# Side-chain edits in a minibinder against an SMI1/KNR4 family protein

The target is an SMI1/KNR4 family protein from Microbacteriaceae, possibly a single domain of it: MTQVGLDEIERKYQLPLPADVRALWGWHDGADRTANSGFGDLFPQLTSAIDWAALTLRIRRDGDADDIWGADREPSAATRWVTLKGGQTSTEIDVTDPARGDCLVFIQDPTSPLDGFPRFTLTESIEGWILAVEIGYWYVEDGRWQYRPENYPSTPDRWRM

The starting design is a 91-residue minibinder: MSFSEAELLFKYLYDHIRAAVRSKSERAAEIFEKLYRRYVKEVDGKLVLKLPDGRFAPLTPKQAELVERAYRKFANGDEDEEIDLDEYEDL

This is the structural model for those sequences.
């Protein structure tokens, strides 16, 4: 996506984007849909990433208001996310402070409290994914992404999707 | 590709159904029931999604079938209800 396109999205959503987020979606506006077979909605187009994150935040906030989650704390009203991976669990980039050059990334699991997962920088997460592919933890079989947990007795959290 | 709000809401429902079926997650089934009660409504005899902004969006027949089966299985405790997720991979 061009820098002008990124600026237009920031204005449309009233959402200043951190430099690492702009670099990632500036490089490519989401993955090809066929390349995501087996991973769900990995690396969506930026508009979808923002829409998905806003919906997830709205559902969690509505659920807190209706006591769906019980005693679990929901994100603050100021919290802003961009979705790196959609699905049952989602990987969210915390873009609340756009001045950060190293946004934190975490896995959001709607069946668990938000504080249950460790956090990594966006760069660390991408480097972890690249390493996982290079060593064969993630691989393609029959046109679908698969993984081999049996060959890795402890899977680093930054490899999880 | 951009997704409509209705598509994203259905994917959220679908992902909880999948966790309840494949992973036997009791919590995912419980959350699905609560999401169903909040976001799935019947209008003129058809299941629809009530979007967070209050608008309604139709479910396709296949989407509605899956959601109804999941509700019978997990909310109503229908032990005979079986869900073959392979039938719904294209949703």
């Amino acid at each position: 996506m061009t820098q002008v396109g990124l600026d237009e999205i920031e204005r449309k959503y009233q959402l200043p984007l951190p430099a690492d987020v702009r670099a990632l979606w500036g490089w490519h506006d989401g993955a090809d849909r066929t390349a995501n077979s087996g991973f769900g909605d990995l690396f969506p187009q930026l508009t979808s990433a923002i829409d998905w994150a806003a919906l997830t935040l709205r559902i969690r906030r509505d659920g807190d208001a209706d006591d769906i989650w019980g005693a679990d704390r929901e994100p603050s009203a100021a919290t802003r996310w961009v979705t790196l991976k959609g699905g049952q669990t989602s990987t969210e980039i915390d873009v609340t402070d756009p001045a950060r050059g190293d946004c934190l990334v975490f896995i959001q699991d709607p069946t668990s409290p938000l504080d249950g997962f460790p956090r990594f920088t966006l760069t660390e997460s991408i480097e972890g994914w690249i390493l996982a592919v290079e060593i064969g933890y993630w691989y393609v079989e029959d046109g679908r992404w698969q993984y081999r947990p049996e060959n890795y007795p402890s899977t680093p959290d930054r490899w999880r999707m | 590709m951009s997704f409509s709000e209705a598509e994203l809401l259905f994917k959220y429902l679908y992902d909880h159904i999948r966790a309840a079926v494949r992973s036997k997650s009791e919590r995912a089934a419980e959350i699905f029931e609560k999401l169903y009660r909040r976001y799935v409504k019947e209008v003129d005899g058809k299941l629809v999604l009530k979007l967070p902004d209050g608008r309604f969006a139709p479910l396709t027949p296949k989407q509605a079938e899956l959601v109804e089966r999941a509700y019978r299985k997990f909310a109503n405790g229908d032990e005979d209800e079986e869900i073959d997720l392979d039938e719904y991979e294209d949703l």

The site combines a largely nonpolar helical surface (target Trp52, Leu55, Ile59, Ile68 and Trp69) with loops carrying target Asp41, Gln45, Asp62, Gln88 and Asp109 to Thr111. The binder meets it mainly with its N-terminal loop and first two helices. All structures and binding effects here are computed, and however reasonable they look, none has been measured.

Each variant is compared with the reference, the best design up to that point. Residues belong to the binder unless marked as the target's.

## Tyrosine in place of Phe3, arginine in place of Ala28

Phe3, in the N-terminal loop, rests against target Arg33 and Ser48. Ala28, in helix 2, only grazes target Thr111.

The variant is predicted to strengthen binding greatly and becomes the reference. Tyr3 keeps a backbone hydrogen bond to target Ser48 and adds a hydrogen bond to target Asp41. Arg28 forms a salt bridge with target Asp109, hydrogen-bonds to target Gln88 and lies against target Thr111. Both edits supply donors to nearby acceptors, so either could account for the gain.

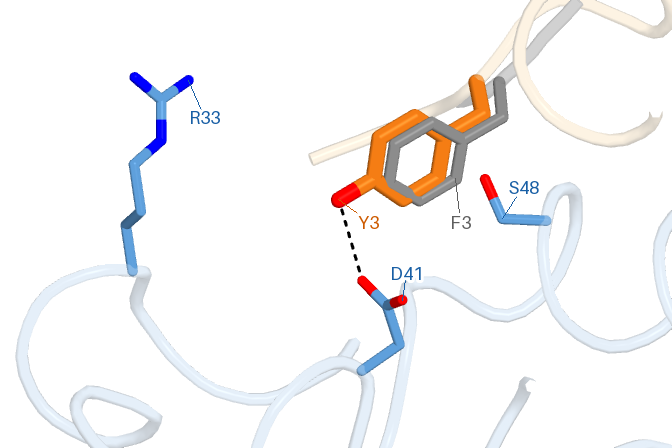
Tyrosine (orange) in place of Phe3 (gray), with target Arg33, Asp41 and Ser48 (blue). Throughout, dashed lines are the polar contacts of just the one model drawn; only those that persist from model to model count as bonds in the text.

## Methionine in place of Ile31, serine in place of Lys34

In helix 2, Ile31 contacts target Ile68, Pro110 and Thr111. Lys34 leans on target Ile68 and pairs with target Asp67.

Together the edits are predicted to be deleterious. Met31 retains its neighbors and adds target Trp69, while Ser34 hydrogen-bonds to target Asp66 but gives up both former contacts. Serine may be too short to cover target Ile68, or flexible methionine may cost more to hold still.

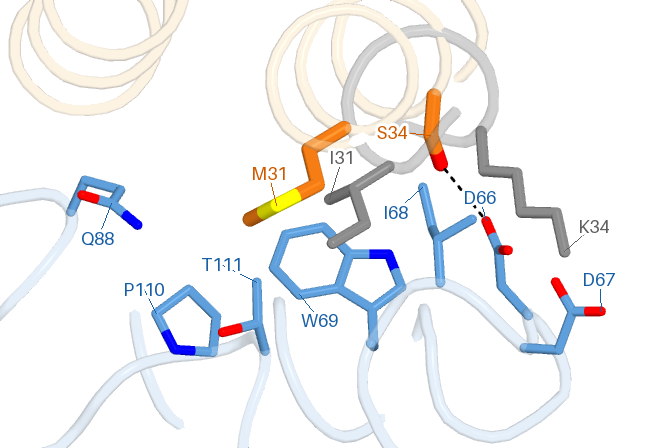
Methionine in place of Ile31 and serine in place of Lys34, with target Asp66, Asp67, Ile68, Trp69, Pro110 and Thr111.

## Phenylalanine in place of Ala19, glutamine in place of Tyr39

Ala19, in helix 1, sits against target Gln88, and Tyr39, in helix 2, against target Ile59.

This pair is predicted to weaken binding severely. No reliable binding arrangement emerges, so new contacts cannot be assigned. Crowding by phenylalanine and loss of the tyrosine ring are both possible causes.

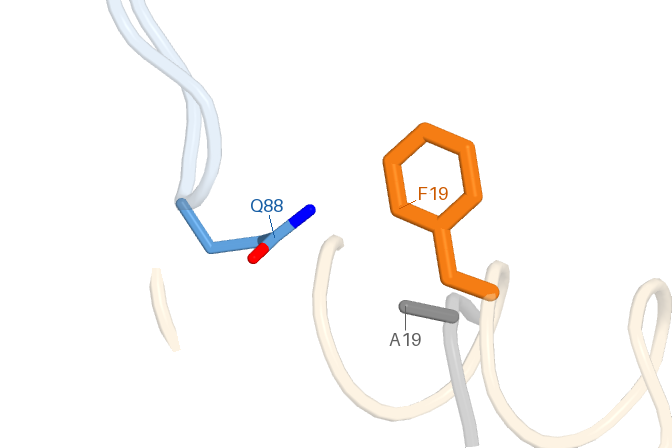
Phenylalanine in place of Ala19, with target Gln88.

## Threonine in place of Asp15, methionine in place of Tyr39

Asp15, in helix 1, lies against target Gly87 and Gln88, while Tyr39 covers target Ile59.

The variant is predicted to be strongly deleterious. Thr15 touches target Trp52 and Gly87, and Met39 finds no lasting partner. The binder shifts, losing hydrogen bonds from its N-terminal loop. The replaced residues may help set its register on the target.

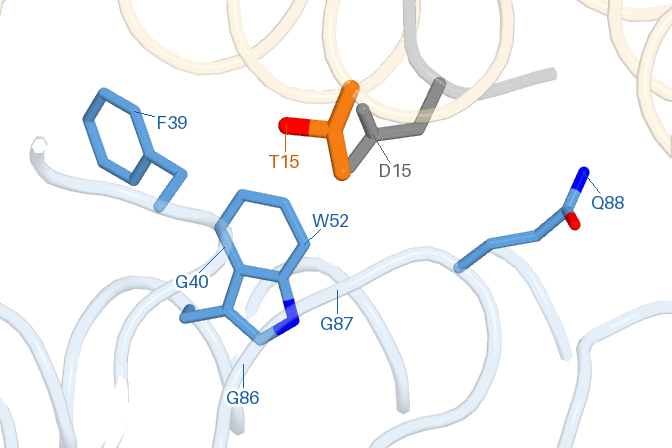
Threonine in place of Asp15, with target Trp52, Gly87 and Gln88.

## Methionine in place of Tyr12, glutamine in place of Arg38

Tyr12 reaches from helix 1 to target Ile59 and Gln88. Arg38, in helix 2, rests on target Asp62.

The edits are predicted to weaken binding substantially. Met12 turns to target Trp52, Leu55 and Thr56, and Gln38 hydrogen-bonds to target Asp62. These contacts may not repay the loss of a broad ring and of a positive charge beside an acidic loop.

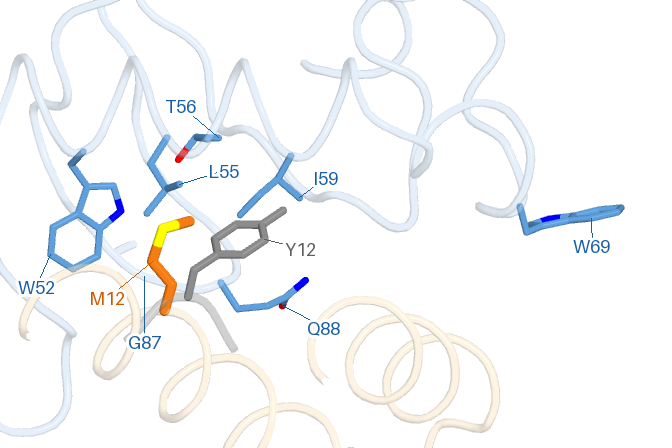
Methionine in place of Tyr12, with target Trp52, Leu55, Thr56, Ile59 and Gln88.

## Arginine in place of Lys11, phenylalanine in place of Arg28

Lys11, in helix 1, lies on target Trp52 and forms a salt bridge with target Asp41. Arg28 engages target Gln88, Asp109 and Thr111.

The combination is predicted to be highly deleterious. Arg11 preserves the lysine's contacts, though it approaches the like-charged target Arg33. Phe28 touches target Gln88 and Thr111 but offers neither a salt bridge nor a hydrogen bond, which is the likelier cause.

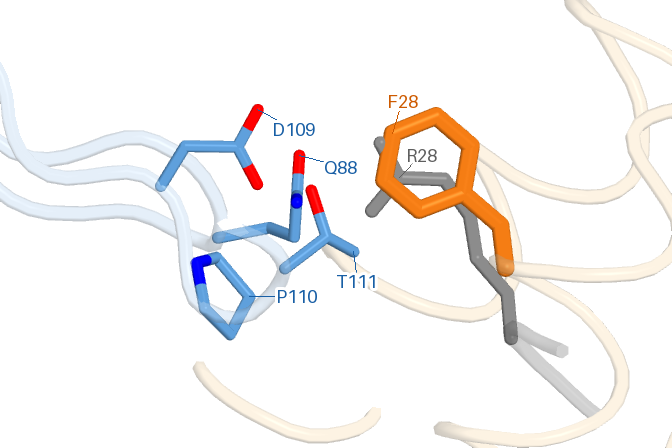
Phenylalanine in place of Arg28, with target Gln88, Asp109 and Thr111.

## Phenylalanine in place of Leu8, aspartate in place of Arg27

Leu8, in helix 1, contacts target Asp51 and Trp52. Arg27, in helix 2, touches target Ile68 and Thr111 and hydrogen-bonds to the backbone of target Asp67 and Ile68.

Binding is predicted to weaken sharply. Phe8 adds target Ser48, but nearby backbone hydrogen bonds disappear, and Asp27 makes no stable contact. A short carboxylate cannot donate to backbone carbonyls, and the larger ring may displace the N-terminal loop.

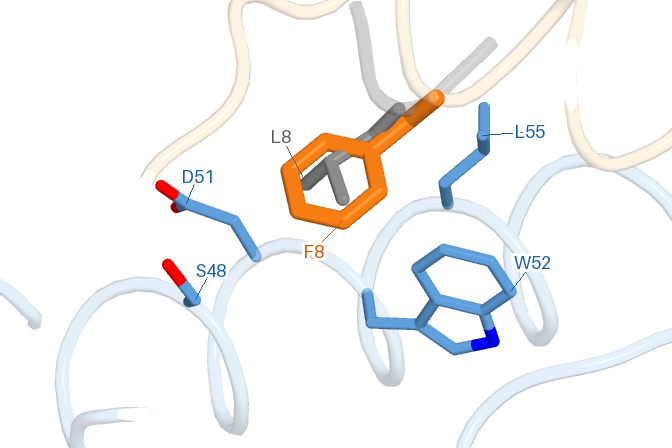
Phenylalanine in place of Leu8, with target Ser48, Asp51 and Trp52.

## Glutamine in place of Met1, valine in place of Ile31

Met1 touches target Arg33 and makes a backbone hydrogen bond to target Gln45. Ile31 sits among target Ile68, Pro110 and Thr111.

This variant is predicted to weaken binding. Gln1 bonds through its backbone to target Gln45 and Ser48, whereas Val31 reaches only target Thr111. The smaller side chain probably leaves a nonpolar space underfilled.

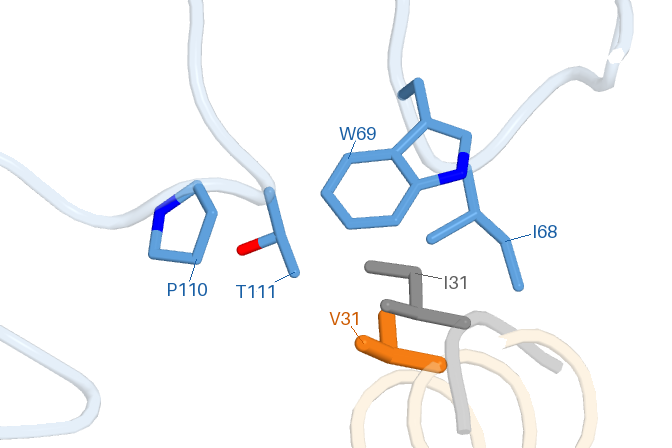
Valine in place of Ile31, with target Ile68, Pro110 and Thr111.

## Histidine in place of Ser2, methionine in place of Tyr39

Ser2 makes a backbone hydrogen bond to target Gln45, and Tyr39 rests on target Ile59.

The pair is predicted to be very deleterious. The model cannot place the binder with confidence, so contacts offer no explanation. Repeated losses when Tyr39 is replaced suggest that it matters, although histidine may contribute.

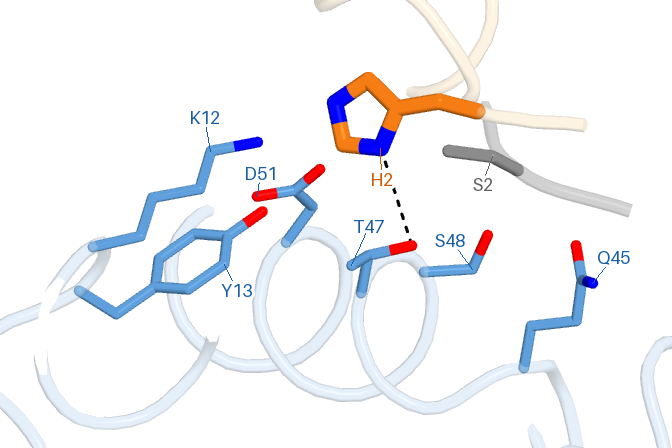
Histidine in place of Ser2, with target Gln45, Thr47 and Ser48.

## Leucine in place of Tyr12, asparagine in place of Asp15

Tyr12 spans target Ile59 and Gln88. One turn along, Asp15 meets target Gly87 and Gln88.

These edits are predicted to weaken binding considerably. Asn15 keeps the same neighbors, but Leu12 merely brushes target Ile59 and Gly87, and Arg27 loses its backbone partners on the target. Leucine seems too short here, though removing the aspartate's charge may also count.

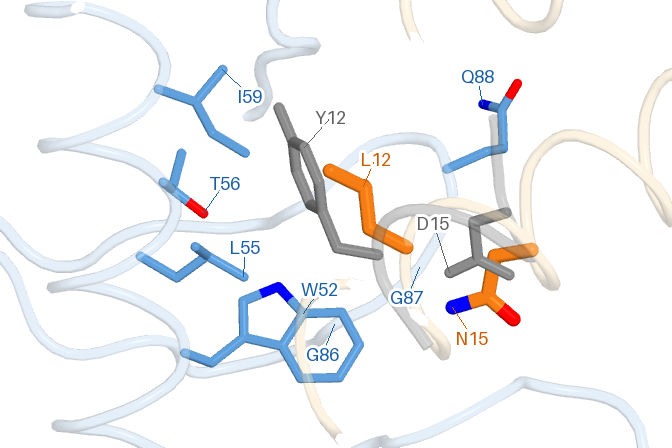
Leucine in place of Tyr12 and asparagine in place of Asp15, with target Ile59, Gly87 and Gln88.

## Asparagine in place of Asp15, alanine in place of Arg28

Both residues meet target Gln88. Asp15 also touches target Gly87, and Arg28 reaches target Asp109 and Thr111.

The effect is predicted to be strongly deleterious. Asn15 again keeps its neighbors, while Ala28 hardly reaches target Gln88. Losing the arginine's polar bonds is a plausible cause, although asparagine is not cleared.

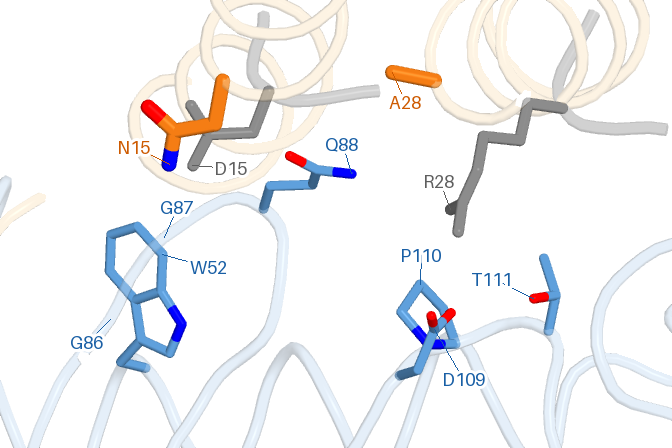
Asparagine in place of Asp15 and alanine in place of Arg28, with target Gly87, Gln88, Asp109 and Thr111.

## Phenylalanine in place of both Tyr12 and Tyr39

The tyrosines approach target Ile59 from different helices, and Tyr12 also touches target Gln88.

Removing their hydroxyls is predicted to weaken binding greatly. Both rings still contact target Ile59, with Phe12 trading target Gln88 for target Leu55 and Trp69. The contacts do not explain so large a loss, though the hydroxyls may help orient the rings.

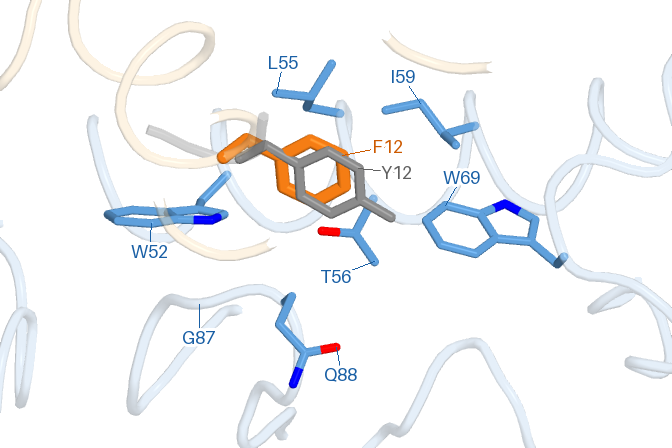
Phenylalanine in place of Tyr12, with target Leu55, Ile59, Trp69 and Gln88.

## Glutamine in place of both Ser2 and His16

Ser2 holds target Gln45 through its backbone. His16, in helix 1, lies against target Gln88 and Pro110.

The variant is predicted to be neutral, and the reference stays. Gln2 keeps the backbone bond, which needs no particular side chain, while Gln16 only skims the histidine's partners. Both positions appear tolerant, unless their effects cancel.

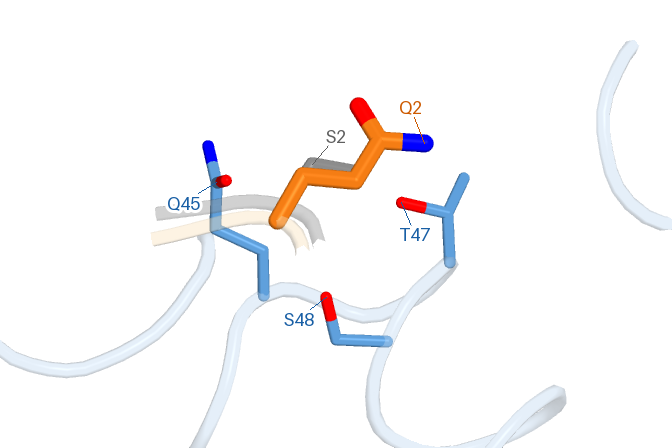
Glutamine in place of Ser2, with target Gln45, Thr47 and Ser48.

## Phenylalanine in place of both Tyr3 and Tyr12

Tyr3 hydrogen-bonds to target Asp41 and, by its backbone, to target Ser48. Tyr12 contacts target Ile59 and Gln88.

This pairing is predicted to be highly deleterious. Phe3 loses both bonds and retains only glancing contacts, while Phe12 keeps its neighbors and adds target Pro110. The bond to target Asp41 may matter, but Phe12 has now featured in two large losses.

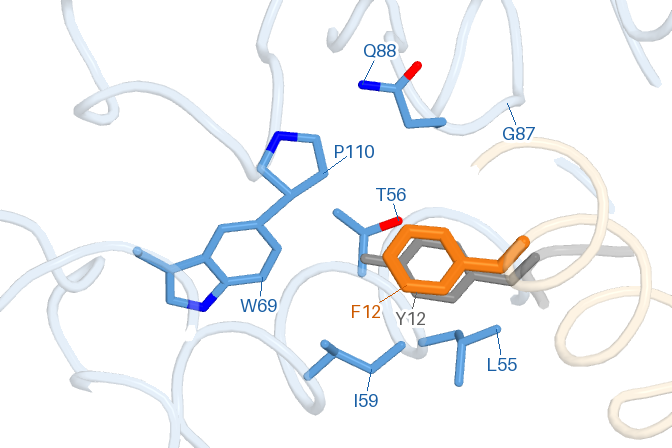
Phenylalanine in place of Tyr12, with target Ile59, Gln88 and Pro110.

## Histidine in place of Met1, tryptophan in place of Leu35

Met1 contacts target Arg33 and Gln45. Leu35, in helix 2, touches target Trp69.

The edits are predicted to weaken binding markedly. His1 makes backbone bonds to target Gln45 and Ser48, and Trp35 spreads across target Ile59, Trp69, Pro110 and Thr111. However, Ser2 and Tyr3 lose their hydrogen bonds, so the bulky indole may gain local contact by unseating other parts of the binder.

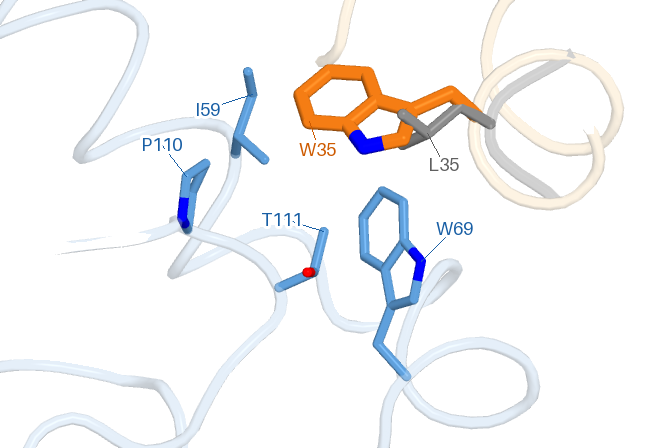
Tryptophan in place of Leu35, with target Ile59, Trp69, Pro110 and Thr111 and the old binder overlaid on the new pose.

## Tryptophan in place of Lys11, tyrosine in place of Lys34

Lys11 lies on target Trp52 and Lys34 on target Ile68. They form salt bridges with target Asp41 and Asp67, respectively.

The variant is predicted to be beneficial and becomes the reference. Both salt bridges go, but the rings keep the nonpolar contacts, and Tyr12 gains target Leu55 and Thr56. Covering nonpolar surface may be worth more here than ion pairs that compete with water, though the edits cannot be credited separately.

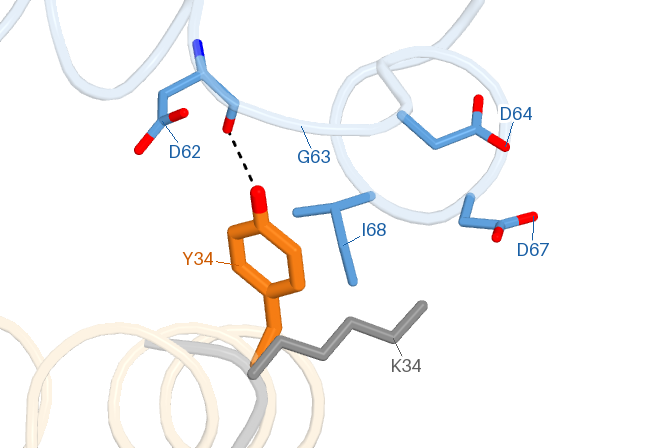
Tyrosine in place of Lys34, with target Asp64, Asp67 and Ile68.

## Glutamine in place of Met1, arginine in place of Trp11

In this reference, Met1 makes backbone bonds to target Gln45 and Ser48, and Trp11 rests on target Trp52.

The pair is predicted to strengthen binding and is carried forward. Gln1 keeps both bonds. Arg11 stays against target Trp52 and restores the salt bridge to target Asp41, probably combining coverage with charge pairing. Each new residue appeared earlier in a losing variant, which suggests that the accompanying edits at 28 and 31, or the different background, caused those losses.

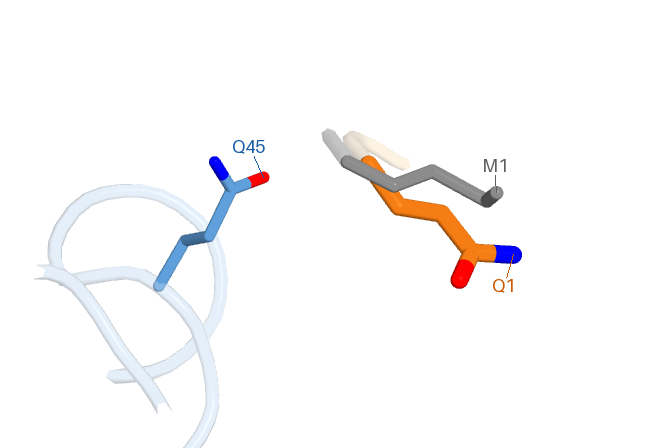
Glutamine in place of Met1, with target Gln45.

## What this target asks of a binder

This last variant is the best overall and is predicted to bind far more strongly than the starting design: QSYSEAELLFRYLYDHIRAAVRSKSERRAEIFEYLYRRYVKEVDGKLVLKLPDGRFAPLTPKQAELVERAYRKFANGDEDEEIDLDEYEDL

It differs from the start by Gln1, Tyr3, Arg11, Arg28 and Tyr34, and its interface is modelled with confidence.

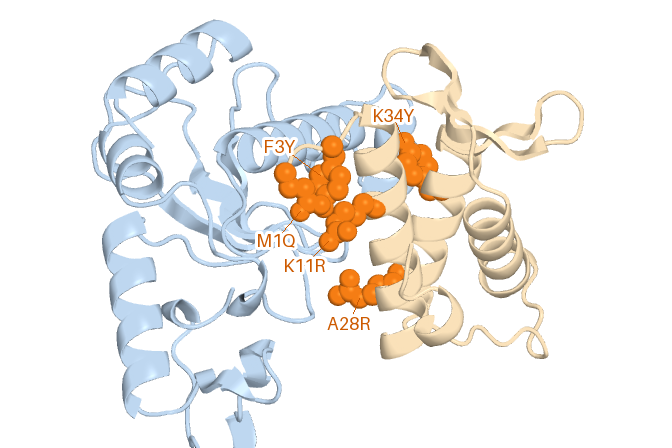
The final complex, with the target pale blue, the binder pale orange and the side chains that differ from the start as orange spheres.

Every variant changes two residues, so single-position preferences remain inferences. At the nonpolar center, the predictions favor tyrosine at 12 and 39 against target Ile59, leucine at 8 against target Trp52, and isoleucine at 31 and leucine at 35 near target Trp69. Tyrosine at 34 covers target Ile68 and Trp69.

Around that center, they favor long, positively charged donors. Arg11 pairs with target Asp41, Arg28 with target Asp109, and Arg38 with target Asp62 and Asp64, while Arg27 bonds to the backbone of target Ile68. Aspartate at 15 and alanine at 19 suit the loop around target Gln88. Position 1 acts mainly through its backbone. Tyr3 is retained, although it has no clear contact in the final model.

The predictions disfavor replacing Tyr12 or Tyr39, even with phenylalanine, removing arginine from 27 or 28, shrinking 31 or 34, and adding bulky rings at 8, 19 or 35.